# Side-chain replacements in a minibinder against a Dactylosporangium response regulator

The target was a response regulator from Dactylosporangium, possibly a single domain of it.

Target sequence: MNGDGPPELARILFVEDDSGDVAFTLDEFREHRLRNEVTVIGDGLAAIDYLERRGEHAQAPTPDIVLLDLNLPGVDGRVVLDRILNNPRLTDLTVVVLTSSPLEEQMLRDFGVPTEHFFRKPVDFAQLAKLINGIDRYYLVIDRLTEE

Starting binder sequence: SLYVTIPLLVGGVLIPVIMEEEFYARLSDEQKRKIYDKQKEIAEEFKEEGLAKDGDEAEMWVNEDGDVYARSPDGQMFHYRLR

This is the structural model for those sequences.
Amino acid sequence: MNGDGPPELARILFVEDDSGDVAFTLDEFREHRLRNEVTVIGDGLAAIDYLERRGEHAQAPTPDIVLLDLNLPGVDGRVVLDRILNNPRLTDLTVVVLTSSPLEEQMLRDFGVPTEHFFRKPVDFAQLAKLINGIDRYYLVIDRLTEE
Amino acid sequence: SLYVTIPLLVGGVLIPVIMEEEFYARLSDEQKRKIYDKQKEIAEEFKEEGLAKDGDEAEMWVNEDGDVYARSPDGQMFHYRLR
Repeated sequence: MNGDGPPELARILFVEDDSGDVAFTLDEFREHRLRNEVTVIGDGLAAIDYLERRGEHAQAPTPDIVLLDLNLPGVDGRVVLDRILNNPRLTDLTVVVLTSSPLEEQMLRDFGVPTEHFFRKPVDFAQLAKLINGIDRYYLVIDRLTEE
Repeated sequence: SLYVTIPLLVGGVLIPVIMEEEFYARLSDEQKRKIYDKQKEIAEEFKEEGLAKDGDEAEMWVNEDGDVYARSPDGQMFHYRLR
């Protein structure tokens, strides 16, 4: 049973430094006419600044979902994840960790990475939408506007 | 907020529309027809694309700004404009 009000569109922060993975994922979103706002950040410290609304990000909207590749230049991606999960202002933020293989996912689970949401690259829109829409708070929304 | 739900069955697919009660109360007959036409259009589109079949239930919302959100029976979410 759905709630009474309209669905809420997730605001997505995509943290990934590999330009090829970024381009592929954004192309996937465009092909499916994703309506949701997506912000891409390729640096772990910049991602922390964005989430804490520091510096040039002072006016940034707070995302609802972060897609996080832990393999980031500079700061260890696990430090980024830890910073997010220990920030009381971000308790409503859903973290989805992006992995390259089932083996990597299992290793991260074995290390006790504190998220229940893993997603394997390359990003398949339908599978990502199934994951996100199953969390029961937010939706990936496909735009069906008439092209006129 | 208070909401109303107006059901419609289109070719075996149930597609109720949900909107704020105060918004519904202000709708003209012409605006109500547009909403019904959109319900039908979306249900037919879902069937044509294989997102819905007879016996399935979809769901639709309309707001005062003319945004339409629709959920297919398999949980996908779409955005349309009412016009």

All structures and binding outcomes below were computed, not measured.

## 1. Positions 45, 59 and 71

The first step changed binder Glu45 to Arg, Glu59 to Tyr and Arg71 to Asn. Glu45 had formed a salt bridge with target Arg144, Arg71 had hydrogen-bonded to target Tyr139, and Glu59 had no consistent partner. With these replacements, predicted binding fell sharply, and the starting design remained the running best. No reliable pose emerged. Repulsion between the new Arg45 and target Arg144 may have contributed, but the three effects could not be separated.

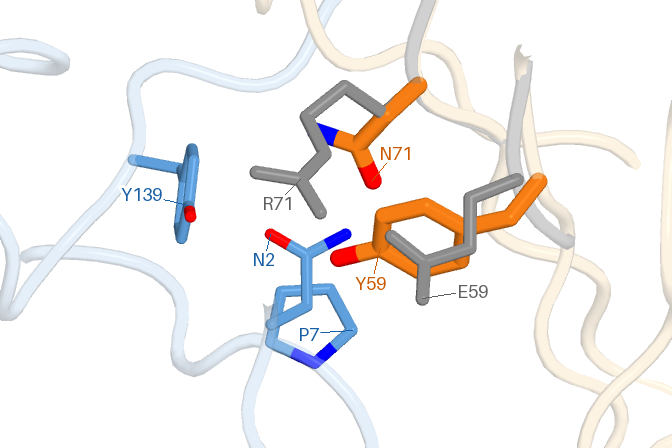
Binder Arg71 to Asn and Glu59 to Tyr, overlaid on the earlier pose (old side chains gray, new ones orange), with target Asn2, Pro7 and Tyr139 in blue. Throughout, dashed lines are the polar contacts of just the one model drawn; the text counts only contacts that most of the models share.

## 2. Position 67

Binder Asp67, which grazed target Arg35 from strand 4, was changed to Tyr. The predicted effect on binding was unfavorable, and the replacement was dropped. The complex could not be modelled with confidence. Possibly the acid had offered a useful countercharge to the arginine, or the ring was too bulky.

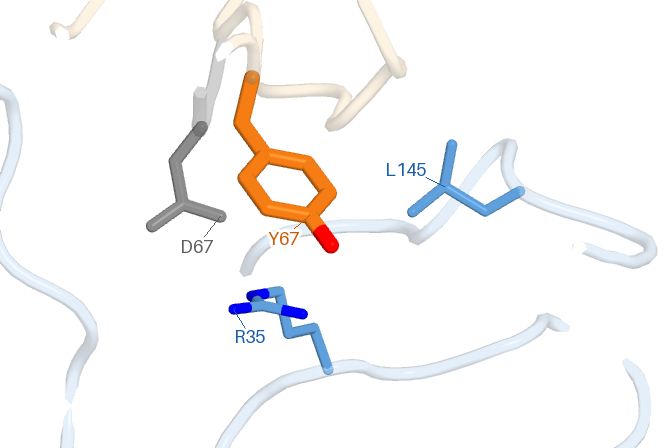
Binder Asp67 to Tyr, with target Arg35 and Leu145.

## 3. Position 79

Binder His79, in strand 5, was changed to Tyr. The histidine had rested against target Arg35 and hydrogen-bonded to it and Asp143, while its backbone paired with target Ile142 and Arg144. This replacement boosted predicted binding and gave a new running best. Tyr79 kept the backbone pairing and the Arg35 contacts, and traded the Asp143 hydrogen bond for packing against target Asp143 and Leu145. The larger ring probably covered this surface more fully.

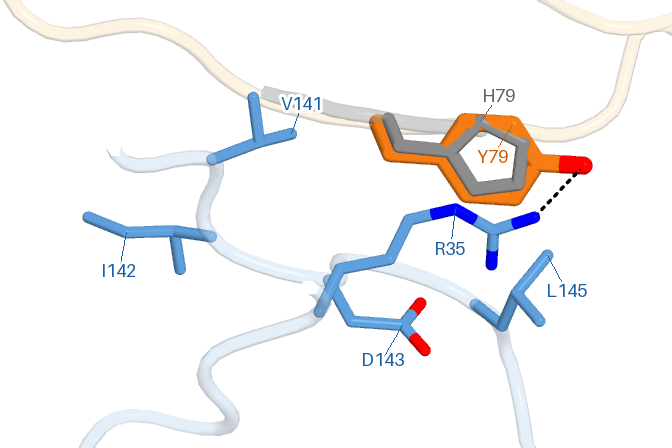
Binder His79 to Tyr, with target Arg35, Val141, Ile142, Asp143 and Leu145.

## 4. Position 81

Binder Arg81, which lay against target Leu145, was changed to Phe. In the presence of Phe81, predicted binding appeared essentially unaffected, and Arg was retained. The ring only brushed the leucine, so its greater hydrophobicity apparently found little use.

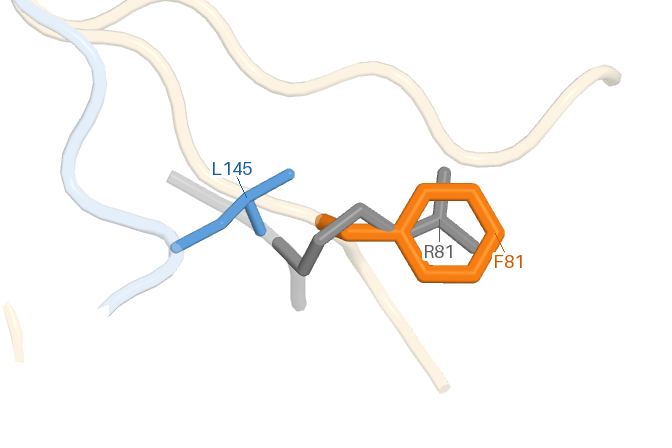
Binder Arg81 to Phe, with target Leu145.

## 5. Position 77

Binder Met77, in strand 5, was changed to Leu. Its side chain had nestled against target Pro7, Tyr139 and Val141, and its backbone paired with target Ile142. The computed effect on binding was unfavorable, so Met stayed. Leu77 had the same partners, leaving the loss unexplained by contacts. Flexible, unbranched methionine may simply have fitted this hydrophobic patch better.

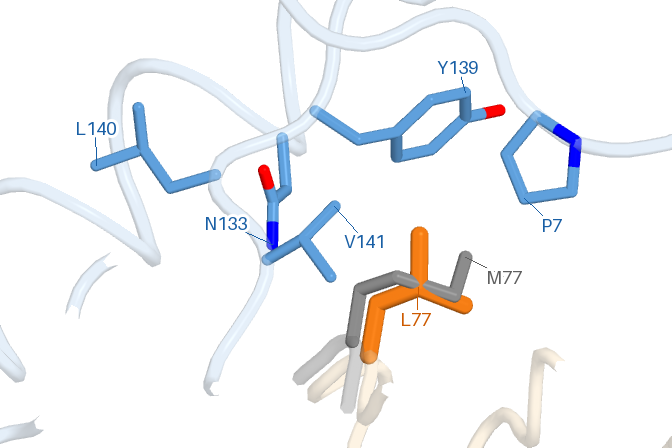
Binder Met77 to Leu, with target Pro7, Asn133, Tyr139, Leu140 and Val141.

## 6. Positions 45, 79 and 80

This step changed binder Glu45 to Phe, Tyr79 to His and Tyr80 to Phe. Glu45 and Tyr80 had engaged target Arg144 by charge and packing respectively, while Tyr79 covered target Arg35, Asp143 and Leu145. The combination greatly reduced predicted binding and was discarded. It yielded no dependable pose. Restoring His79 undid the gain of step 3, and altering two partners of Arg144 may have compounded the loss.

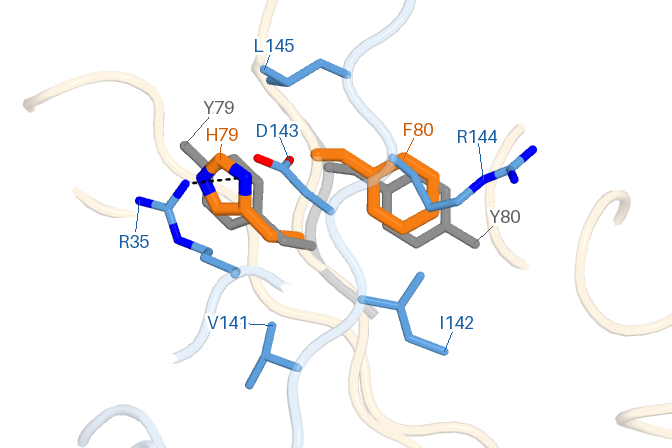
Binder Tyr79 to His and Tyr80 to Phe, with target Arg35 and Val141 through Leu145.

## 7. Positions 18, 49 and 59

Binder Ile18 was changed to Pro, Glu49 to Ala and Glu59 to Asp. Ile18 had lightly touched target Asp4, Glu49 had formed a salt bridge with target Arg144, and Glu59 had no regular contact. Predicted binding appeared greatly diminished, and none was kept. The binder's placement was uncertain. Alanine cannot form the salt bridge, and proline could have disrupted binder strand 2, but neither effect was isolated.

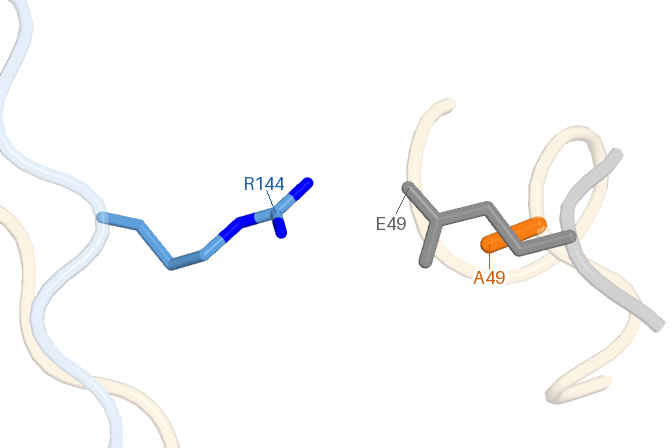
Binder Glu49 to Ala, with target Arg144.

## 8. Position 75

Binder Gly75, in strand 5, was changed to Asn. The glycine had hydrogen-bonded through its backbone to target Asn133. The predicted effect on binding was strongly favorable, and the variant became the running best. Asn75 preserved that bond and added another from its side chain to the backbone of target Asn133. This second anchor probably secured the end of the strand against the target helix.

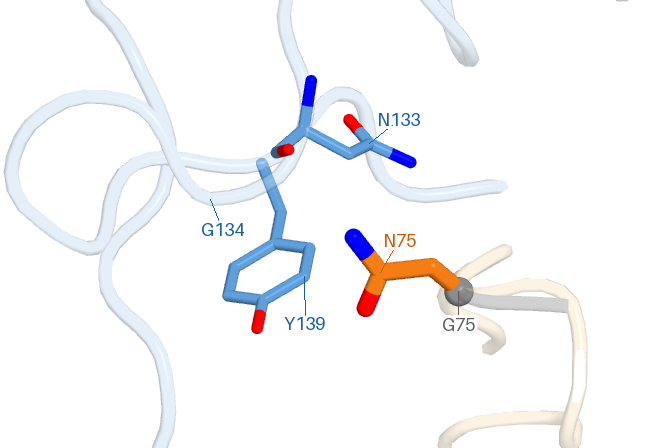
Binder Gly75 to Asn, with target Asn133, Gly134 and Tyr139.

## 9. Position 69

Binder Tyr69, which spanned target Pro7, Leu9 and Val141 from strand 4, was changed to His. This greatly reduced predicted binding, and Tyr was kept. His69 still met Pro7 and Val141 but no longer reached Leu9. A smaller, more polar ring seemed a poor match for this hydrophobic surface.

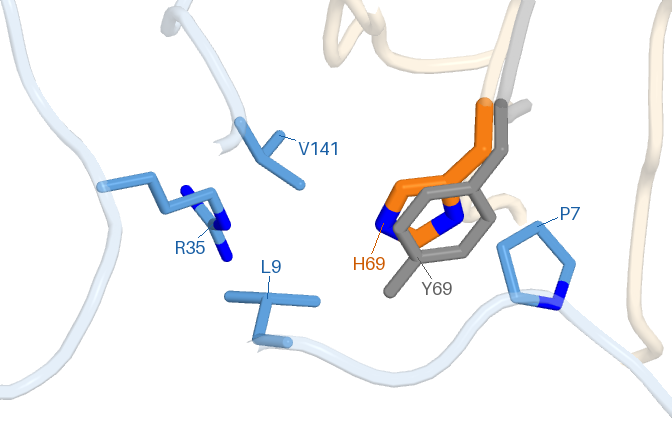
Binder Tyr69 to His, with target Pro7, Leu9, Arg35 and Val141.

## 10. Position 77

Binder Met77, seated among target Pro7, Tyr139 and Val141, was changed to Trp. In its presence, modelled binding appeared much weaker, and Met again stayed. Trp77 kept those partners and the backbone pairing, but binder Arg71 lost its packing against target Tyr139. The rigid indole may have crowded its neighbors; together with Leu, it suggested that shape mattered beyond hydrophobicity.

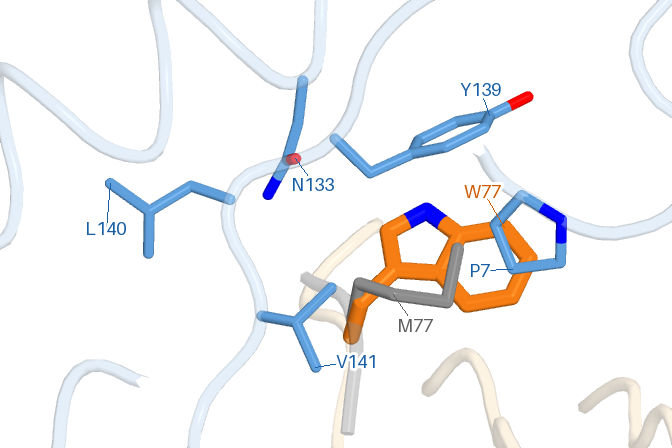
Binder Met77 to Trp, with target Pro7, Asn133, Tyr139, Leu140 and Val141.

## 11. Position 45

Binder Glu45, salt-bridged to target Arg144 from helix 2, was changed to Tyr. The predicted effect on binding was strongly unfavorable, and the replacement was dropped. Tyr45 lay against the arginine and hydrogen-bonded to it, but the bridge from binder Glu49 disappeared as well. The ring probably interfered with that neighboring charge pair.

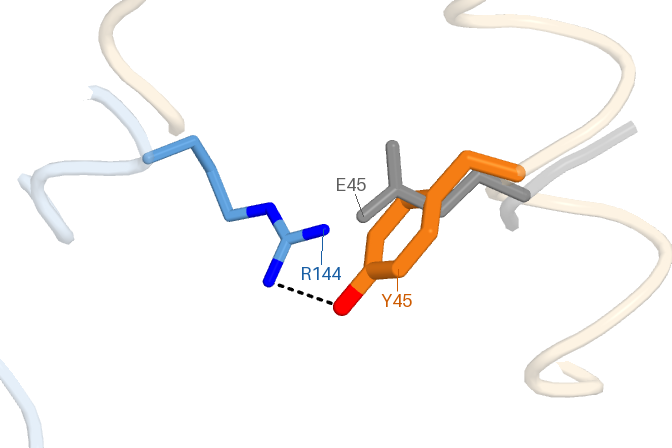
Binder Glu45 to Tyr, with target Arg144.

## 12. Position 76

Binder Gln76, in strand 5 and in marginal contact with target Asn133 and Ile142, was changed to Ile. This markedly reduced predicted binding and was not kept. Ile76 made the same faint contacts, and binder Asn75 gained packing against target Asn133. The contacts did not account for the loss.

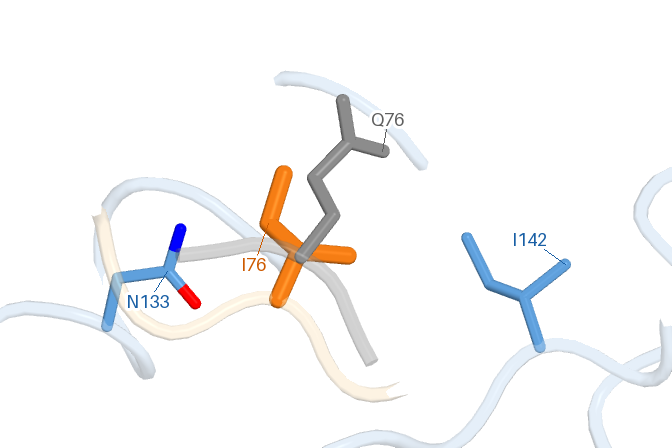
Binder Gln76 to Ile, with target Asn133 and Ile142.

## 13. Positions 49, 69 and 71

This step changed binder Glu49 to Asp, Tyr69 to Ile and Arg71 to Glu. The old residues had respectively bridged to target Arg144, covered target Pro7, Leu9 and Val141, and leaned on target Tyr139. Predicted binding appeared diminished, and the running best stood. Asp49 kept the salt bridge, but Ile69 reached only Pro7, and binder Asn75 lost its side-chain hydrogen bond. Glu71 instead bonded to the backbone of target Met1, which binder Glu59 and Met77 also touched. These contacts with a probably mobile terminus apparently did not offset the losses.

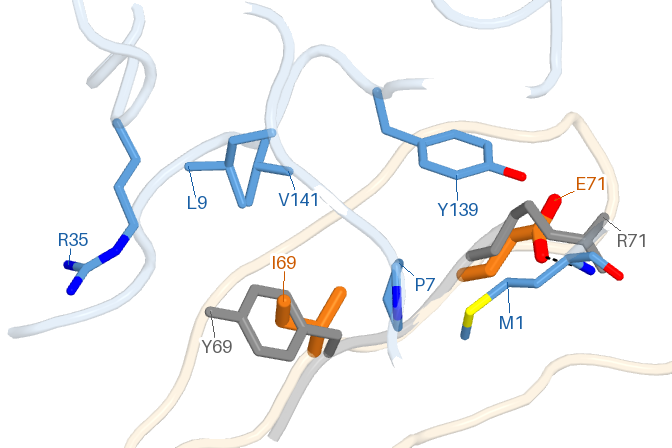
Binder Tyr69 to Ile and Arg71 to Glu, with target Met1, Pro7, Leu9, Arg35, Tyr139 and Val141.

## 14. Position 69

Binder Tyr69, lying across target Pro7, Leu9 and Val141, was changed to Val. The computed effect on binding was strongly unfavorable, so Tyr remained. Val69 lost all three partners and met only target Tyr139. Like His and Ile, it seemed too small to span the patch.

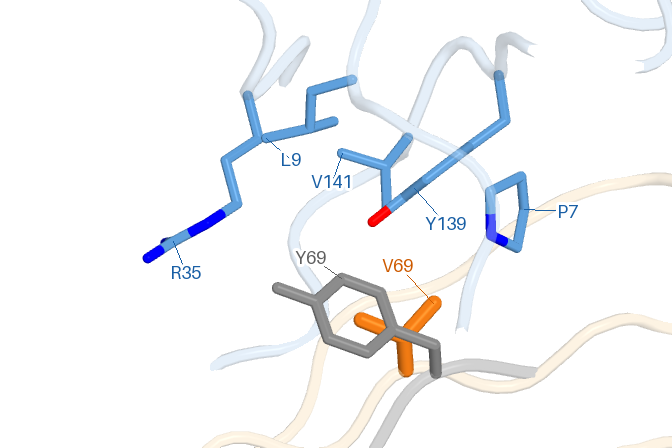
Binder Tyr69 to Val, with target Pro7, Leu9, Arg35, Tyr139 and Val141.

## 15. Positions 32, 45 and 59

Binder Lys32 was changed to Leu, Glu45 to Ser and Glu59 to Ile. Only Glu45 had a persistent target contact, its salt bridge with Arg144. Together, the replacements boosted predicted binding, and all three entered the running best. Ser45 only skimmed Arg144, while Leu32 and Ile59 made no consistent target contact. Binder Arg71 exchanged its packing against target Tyr139 for a salt bridge with target Asp136, which may have helped. No single replacement could be credited, but the Glu45 bridge was evidently dispensable in this setting.

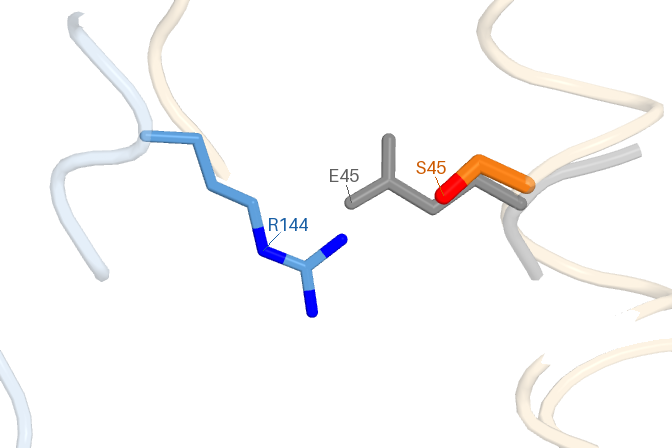
Binder Glu45 to Ser, with target Arg144.

## 16. Position 83

The binder's C-terminal Arg83, which brushed target Thr146 and Glu148, was changed to Lys. Predicted binding appeared largely unaffected, and Arg was retained. Lys83 held no lasting contact, suggesting that the original ones contributed little.

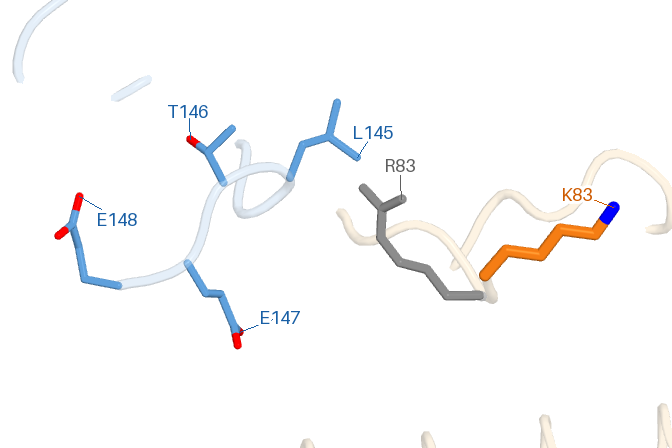
Binder Arg83 to Lys, with target Leu145 through Glu148.

## 17. Position 49

Binder Glu49, in helix 2 and salt-bridged to target Arg144, was changed to Lys. The predicted effect on binding was strongly unfavorable, and Glu stayed. Lys49 lay against the arginine, bringing two positive charges together. Attraction had probably given way to repulsion.

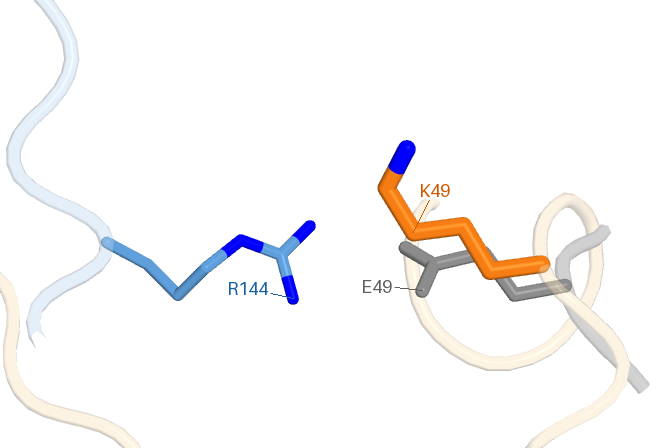
Binder Glu49 to Lys, with target Arg144.

## 18. Position 83

Binder Arg83, loosely touching target Thr146 and Glu148, was changed to Asn. This did not appreciably alter predicted binding and was not adopted. Asn83 had no regular partner, so even the positive charge seemed unimportant here.

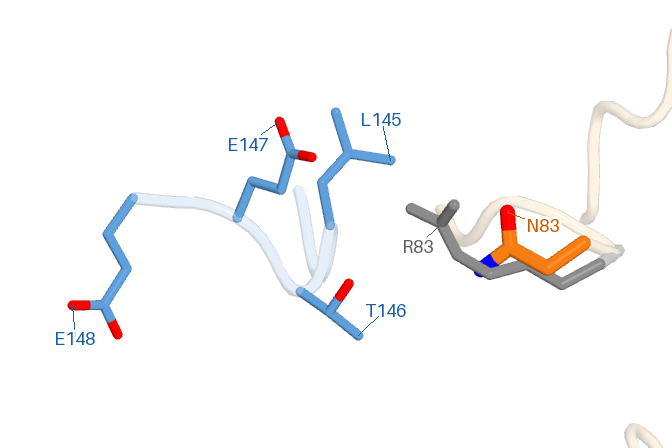
Binder Arg83 to Asn, with target Leu145 through Glu148.

## 19. Position 80

Binder Tyr80, which rested against target Arg144 from strand 5, was changed to Trp. In its presence, predicted binding appeared diminished, and Tyr was kept. Trp80 still met Arg144, and the backbone of binder Arg81 gained a hydrogen bond to target Thr146. However, binder Tyr79 lost target Leu145, and binder Arg71 reverted from the Asp136 bridge to packing against target Tyr139. The larger ring may have shifted the pose.

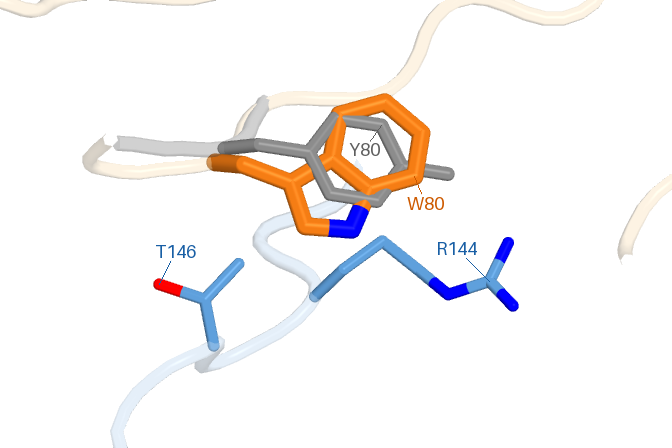
Binder Tyr80 to Trp, with target Arg144 and Thr146.

## Final design and the target's preferences

The best design came from step 15 and carried Lys32 to Leu, Glu45 to Ser, Glu59 to Ile, Gly75 to Asn and His79 to Tyr. Its predicted binding far exceeded that of the starting design, and its interface was modelled with confidence.

Final binder sequence: SLYVTIPLLVGGVLIPVIMEEEFYARLSDEQLRKIYDKQKEIAESFKEEGLAKDGDEAIMWVNEDGDVYARSPDNQMFYYRLR

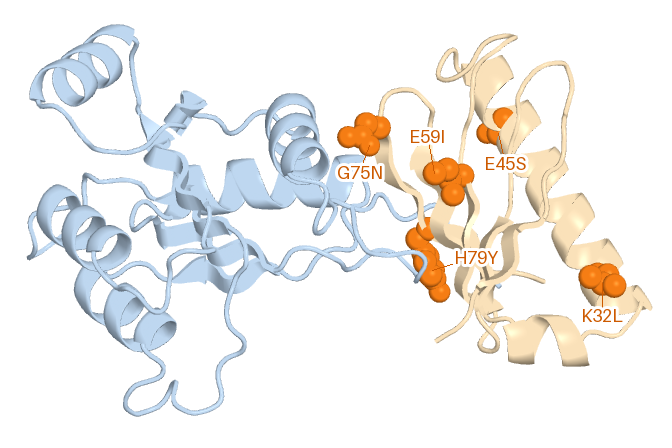
The final complex, with the target in pale blue, the binder in pale orange and the side chains that differ from the start as orange spheres.

The predictions favored a binder strand paired with the backbone of target Ile142 and Arg144 through positions 77 and 79. Along it, they preferred Asn75 for two hydrogen bonds to target Asn133, and Tyr79 for broad coverage of target Arg35, Asp143 and Leu145. The target's hydrophobic patch of Pro7, Leu9, Tyr139 and Val141 was best served by a large aromatic at binder position 69 and a flexible methionine at 77. Target Arg144 favored an acid at binder position 49, with Phe78 and Tyr80 alongside.

Binder Arg71 engaged target Asp136 and Tyr139, and binder Tyr3 and Trp61 held the target's N-terminal loop, although none was varied alone. Binder positions 81 and 83 tolerated the replacements tried. The predictions disfavored positive charge at 49, bulk at 45, smaller side chains at 69, Leu or Trp at 77, Trp at 80, and exchanging the lightly engaged Asp67 for Tyr or Gln76 for Ile.